# Antibody substitutions against a PPOX class F420-dependent oxidoreductase

The target is a PPOX class F420-dependent oxidoreductase from Chloroflexota: MANTSAFAALEAHQYINLATFRKTGAAVPTPVWFALEGDCLYILTIHDSGKVKRIRNNPQVTMVPSDSRGSELAGTPTLSGNATIVPFDKQGPGHRALRAKYGWMYSAFGLIWQVRRLTPVIIEVRP

Starting antibody Fv, numbered sequentially along each chain: VH: QVQLVQSGAEVKKPGSSVKVSCKASGYTFNDHAISWVRQAPGQGLEWIGGILPSIDLTNYNAKFQGRVTITVDKSTTTAYMELSSLRSEDTAVYFCAREIQIGKSASLDVWGQGTTVTVSS VL: DIQMTQSPSSLSASVGDRVTITCKASQSISIALAWYQQKPGKAPKFLIYAASNLDSGVPDRFSGSGSGTDFTLTISSLQPEDFATYFCQQSYSPEYTFGQGTKLEIK

All structures and binding outcomes here are computed, not measured.

## Heavy-chain E99F and K104Y

Problem: What happens when two charged CDR-H3 residues become aromatic?

Solution: Predicted binding is greatly reduced, so the starting design remains the parent sequence. Heavy-chain E99 hydrogen-bonds to target W104, and heavy-chain K104 forms a salt bridge with target E37. The replacements cannot reproduce these interactions, a plausible cause, although the candidate has no reliable structure to inspect.

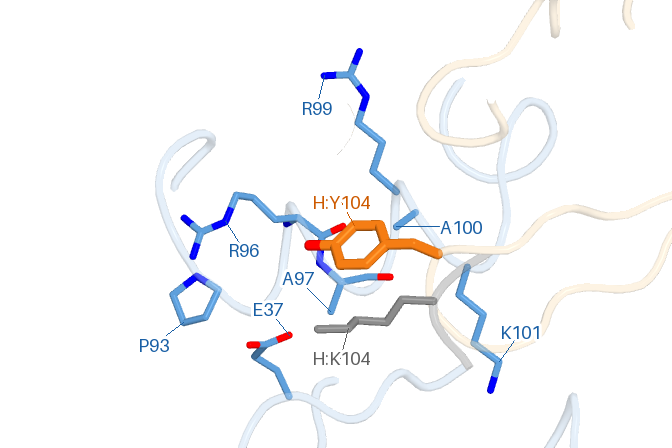
Heavy-chain K104Y overlaid on the parent pose (old side chain gray, new orange), with target residues including E37 and A97 in blue. Each close-up shows one of several predicted models, with close polar atoms joined by dashes; a bond that most other predictions lack is treated as absent in the text.

## Heavy-chain G50Y, K104I and A106E

Problem: How does a CDR-H2 tyrosine fare alongside a more acidic CDR-H3?

Solution: The candidate is a far poorer predicted binder and is dropped. Its placement is uncertain, but isoleucine cannot keep the salt bridge to target E37. Heavy-chain G50 grazes target W104, and heavy-chain A106 grazes target A100 and K101, so larger residues may also crowd the interface.

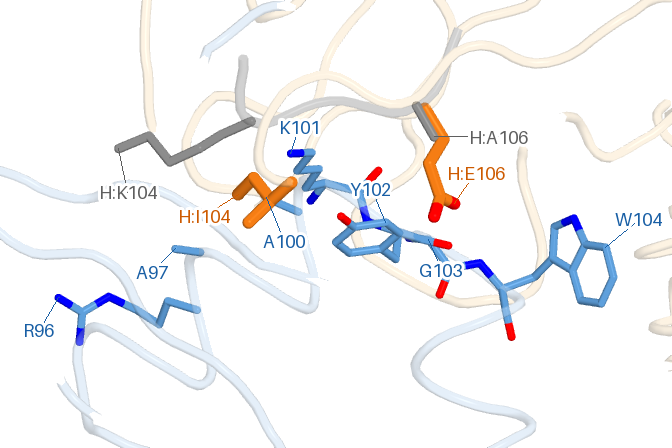
Heavy-chain K104I and A106E overlaid on the parent pose, near target A97, A100 and K101.

## Heavy-chain I51W, L57W and S105G

Problem: What follows from two tryptophans in CDR-H2 and a glycine in CDR-H3?

Solution: The predicted effect is strongly negative, with no dependable pose, and the parent sequence stays. Heavy-chain L57 nestles against target W104, M105, A108 and F109, where tryptophan may be too large. Glycine could loosen the backbone hydrogen bond between heavy-chain S105 and target A100.

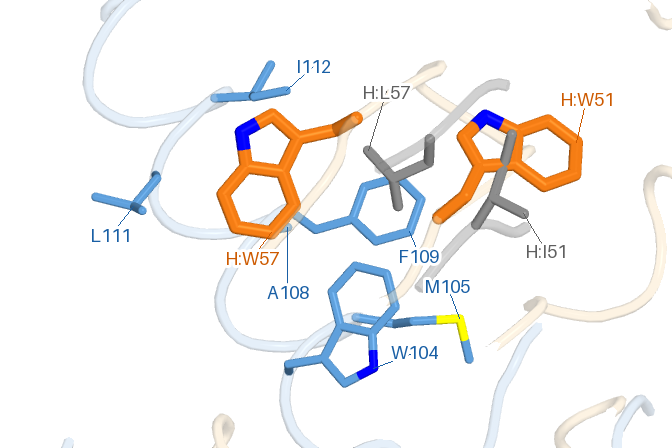
Heavy-chain L57W and I51W with target W104, M105, A108 and F109.

## Light-chain S93G and P94A

Problem: What does trimming two neighboring CDR-L3 residues do?

Solution: Predicted binding is improved, and this candidate becomes the parent sequence. Light-chain P94 rests on target S107, whereas the new glycine and alanine only skim the target. Heavy-chain L57 also loses its packing against target F109. These contacts do not explain the gain.

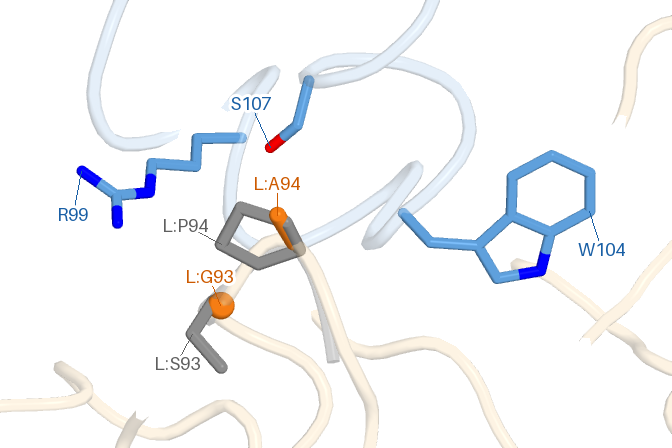
Light-chain S93G and P94A beside target R99, W104 and S107.

## Heavy-chain D31S, I55P and L57V

Problem: How do smaller residues in CDR-H1 and CDR-H2 fare?

Solution: The modelled interface deteriorates, so none is kept. Heavy-chain S31 retains the hydrogen bonds to target Q14, Y15 and S68 but stops packing against D67. Proline gains packing on target F109, while valine trades target W104, M105 and A108 for F109 and I112. Leucine's longer reach may suit this helix better.

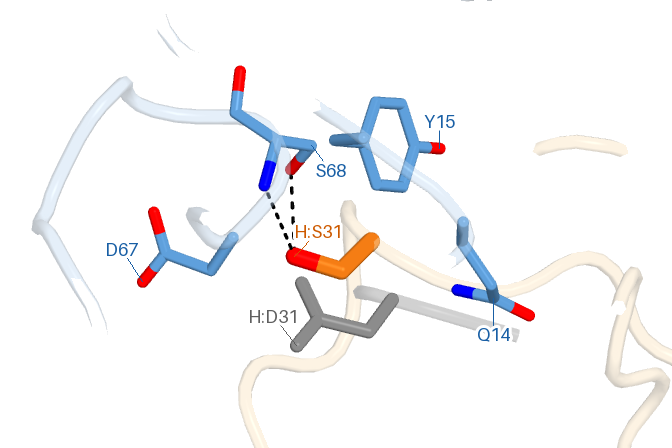
Heavy-chain D31S with target Q14, Y15, D67 and S68.

## Heavy-chain N59Y and light-chain S91I

Problem: What comes of enlarging two polar residues in CDR-H2 and CDR-L3?

Solution: The candidate is a poorer predicted binder and is set aside. Tyrosine keeps asparagine's contact with target W104 and adds A108 and L111, while isoleucine, like serine, makes only glancing contact. Elsewhere, heavy-chain K104 loses its salt bridge to target E37, which may outweigh the added packing.

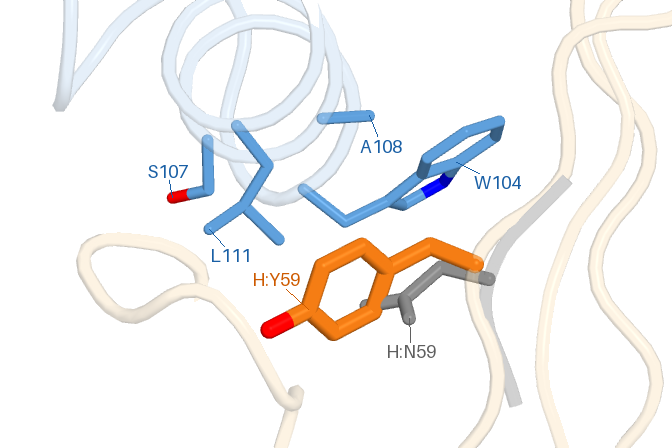
Heavy-chain N59Y with target W104, S107, A108 and L111.

## Light-chain A32D and S91M

Problem: What is the effect of an aspartate in CDR-L1 and a methionine in CDR-L3?

Solution: Predicted binding is sharply reduced, and the parent sequence stands. Light-chain A32 sits against target A100, with light-chain S91 close by. Burying a charge against that methyl group could be costly, as could methionine's bulk, but no trustworthy pose is available to check either idea.

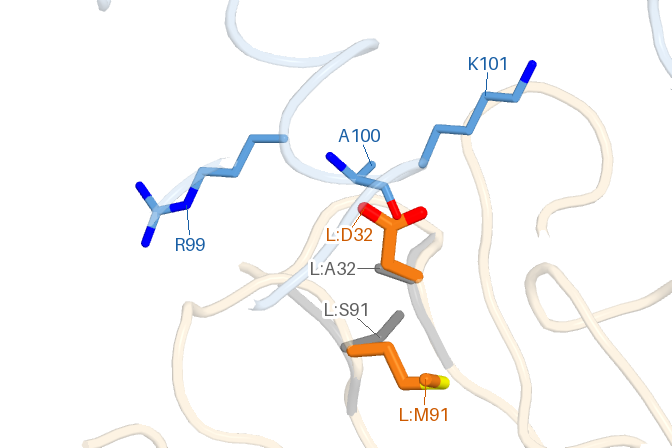
Light-chain S91M and A32D overlaid on the parent pose, near target R99, A100 and K101.

## Heavy-chain G50A and S105H, light-chain A32L

Problem: What happens when small residues grow in CDR-H2, CDR-H3 and CDR-L1?

Solution: The predicted effect is strongly negative, and the candidate, which cannot be placed reliably, is discarded. Heavy-chain S105 and light-chain A32 both meet target A100, through a backbone hydrogen bond and packing respectively. Larger residues there, or at heavy-chain 50 beside target W104, may prevent a close approach.

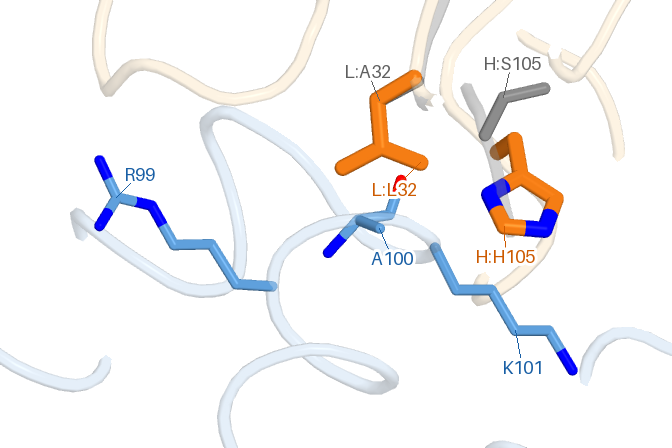
Heavy-chain S105H and light-chain A32L overlaid on the parent pose, near target R99, A100 and K101.

## Heavy-chain N30D and light-chain S30Y

Problem: How does an acid in CDR-H1 combine with an aromatic ring in CDR-L1?

Solution: The modelled interface improves, and both substitutions enter the parent sequence. Heavy-chain N30 only brushes target S68, whereas aspartate forms a salt bridge with target R69. Light-chain S30 has no steady contact, but tyrosine hydrogen-bonds to target E37 and lies against R96 and A100. Either substitution could supply the gain.

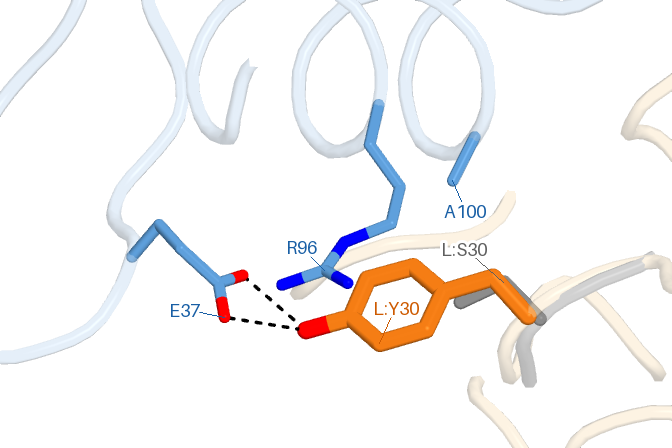
Light-chain S30Y with target E37, R96 and A100.

## Heavy-chain I51L and L57Y

Problem: What do a leucine and a tyrosine change in CDR-H2?

Solution: Predicted binding is reduced, so neither is retained. Heavy-chain 51 stays marginal to the interface. Tyrosine keeps target W104 and A108 but exchanges M105 and F109 for I112. Heavy-chain L52 gains target W33, yet the salt bridge to target E37 and packing on D67 disappear, suggesting a wider shift in fit.

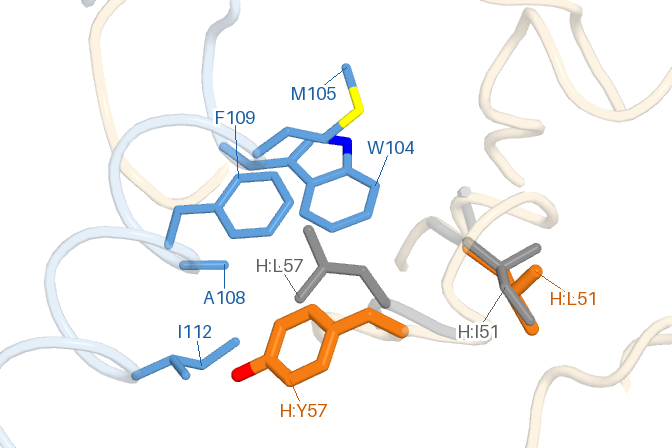
Heavy-chain L57Y and I51L with target W104, M105, A108, F109 and I112.

## Heavy-chain K104R and light-chain G93S

Problem: What results from swapping basic residues in CDR-H3 while restoring a CDR-L3 serine?

Solution: Predicted binding is essentially unchanged, and the parent sequence is kept. Arginine preserves the salt bridge to target E37, suggesting that either positive side chain serves. Serine makes the same faint contacts as glycine, and a new hydrogen bond from light-chain Y96 to the target W104 backbone brings no evident benefit.

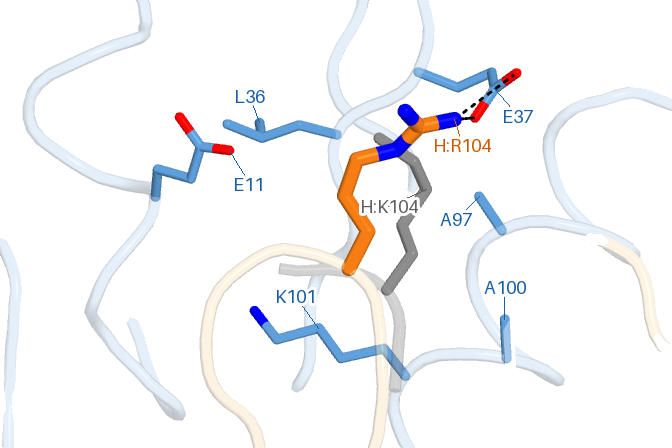
Heavy-chain K104R with target E11, L36, E37 and A97.

## Heavy-chain L57Y and N59F

Problem: How does a pair of aromatic rings fare in CDR-H2?

Solution: This candidate is a much poorer predicted binder and goes no further. Tyrosine again gives up target M105 and F109 for I112, now also hydrogen-bonding to the A108 backbone. Phenylalanine keeps target W104 and adds A108. Losing leucine's fit or asparagine's polarity may matter, though the contacts hardly explain so large a drop.

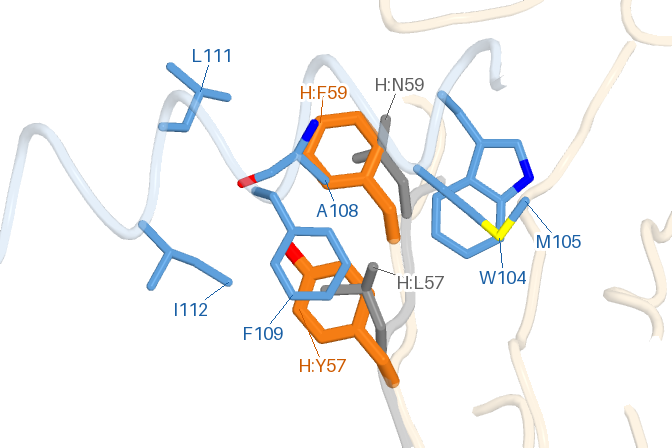
Heavy-chain L57Y and N59F with target W104, M105, A108, F109 and I112.

## Heavy-chain Q101H, light-chain D55H and S91T

Problem: What do histidines in CDR-H3 and CDR-L2 do alongside a CDR-L3 threonine?

Solution: The predicted effect is positive, and all three join the parent sequence. Heavy-chain H101 keeps glutamine's contacts with target Q14 and Y102, gains M105, and replaces packing on target K101 with a hydrogen bond to its backbone. Heavy-chain E99 and I102 gain packing on target W104 and H13 respectively, while heavy-chain A33 loses target M105. Contacts at both light-chain positions are unaltered, so heavy-chain H101 is a plausible contributor, but it is never tested alone.

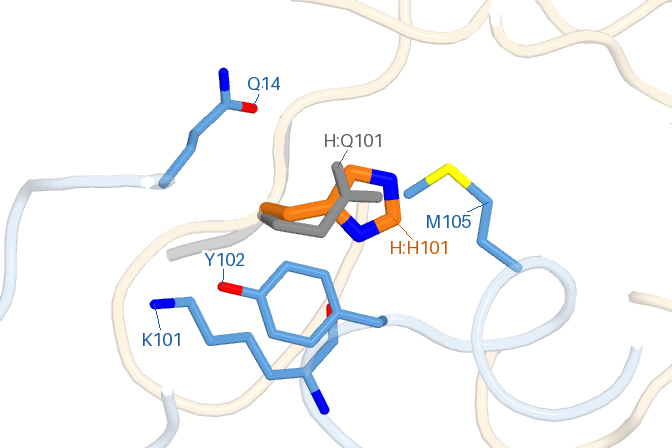
Heavy-chain Q101H with target Q14, K101, Y102 and M105.

## Heavy-chain T58I and I100S, light-chain A94E

Problem: What follows from changing polarity in CDR-H2, CDR-H3 and CDR-L3?

Solution: The predicted effect is about neutral, leaving the parent sequence in place. Both heavy-chain positions remain peripheral. Glutamate packs against target S107, which alanine only grazes, and heavy-chain A106 gains a backbone hydrogen bond to target A100, without a clear net advantage.

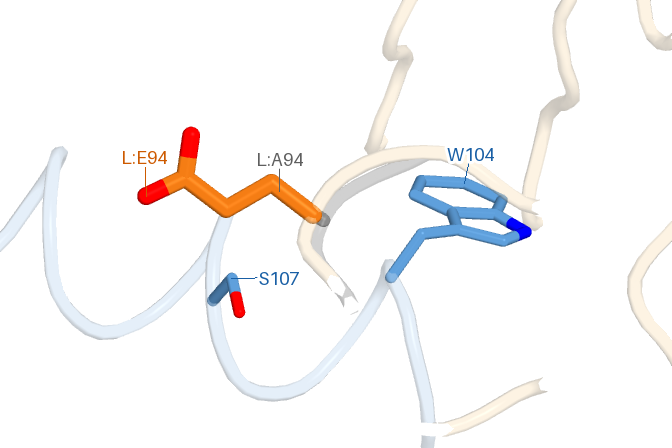
Light-chain A94E beside target W104 and S107.

## What the predictions favor

The best design, a far better predicted binder than the start, carries heavy-chain N30D and Q101H with light-chain S30Y, D55H, S91T, S93G and P94A. Its interface is modelled with confidence.

Final sequence: VH: QVQLVQSGAEVKKPGSSVKVSCKASGYTFDDHAISWVRQAPGQGLEWIGGILPSIDLTNYNAKFQGRVTITVDKSTTTAYMELSSLRSEDTAVYFCAREIHIGKSASLDVWGQGTTVTVSS VL: DIQMTQSPSSLSASVGDRVTITCKASQSIYIALAWYQQKPGKAPKFLIYAASNLHSGVPDRFSGSGSGTDFTLTISSLQPEDFATYFCQQTYGAEYTFGQGTKLEIK

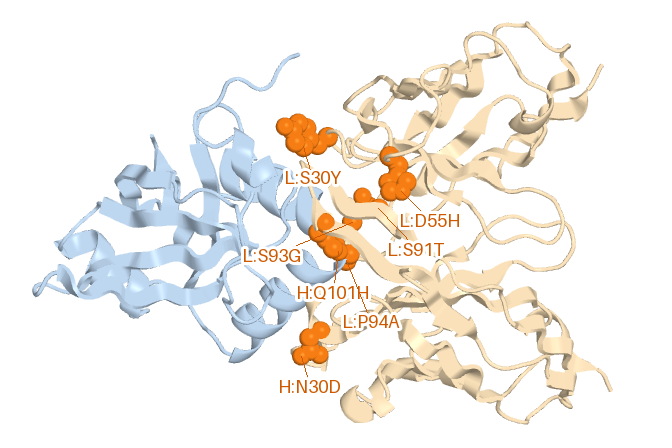
The final complex, with the target pale blue, the binder pale orange and substituted side chains as orange spheres.

The predictions favor enclosing target W104 with heavy-chain W47, N59 and a hydrogen-bonding E99, together with light-chain Y96. Aliphatic heavy-chain L52, I55 and L57 cover the adjoining hydrophobic patch of target M105, A108 and F109.

Around this core, they favor hydrogen bonds from heavy-chain D31 and H101 near target Q14, and two partners for target E37: lysine or arginine at heavy-chain 104 and tyrosine at light-chain 30. The heavy-chain D30 salt bridge is less certain, as it does not appear in the final interface.

Because the substitutions come in groups, the cautions are inferences. The predictions favor keeping heavy-chain 50, 105 and 106 and light-chain 32 and 91 small, avoiding aromatic rings at heavy-chain 57 and 59, and not trading the salt bridge to target E37 for extra packing.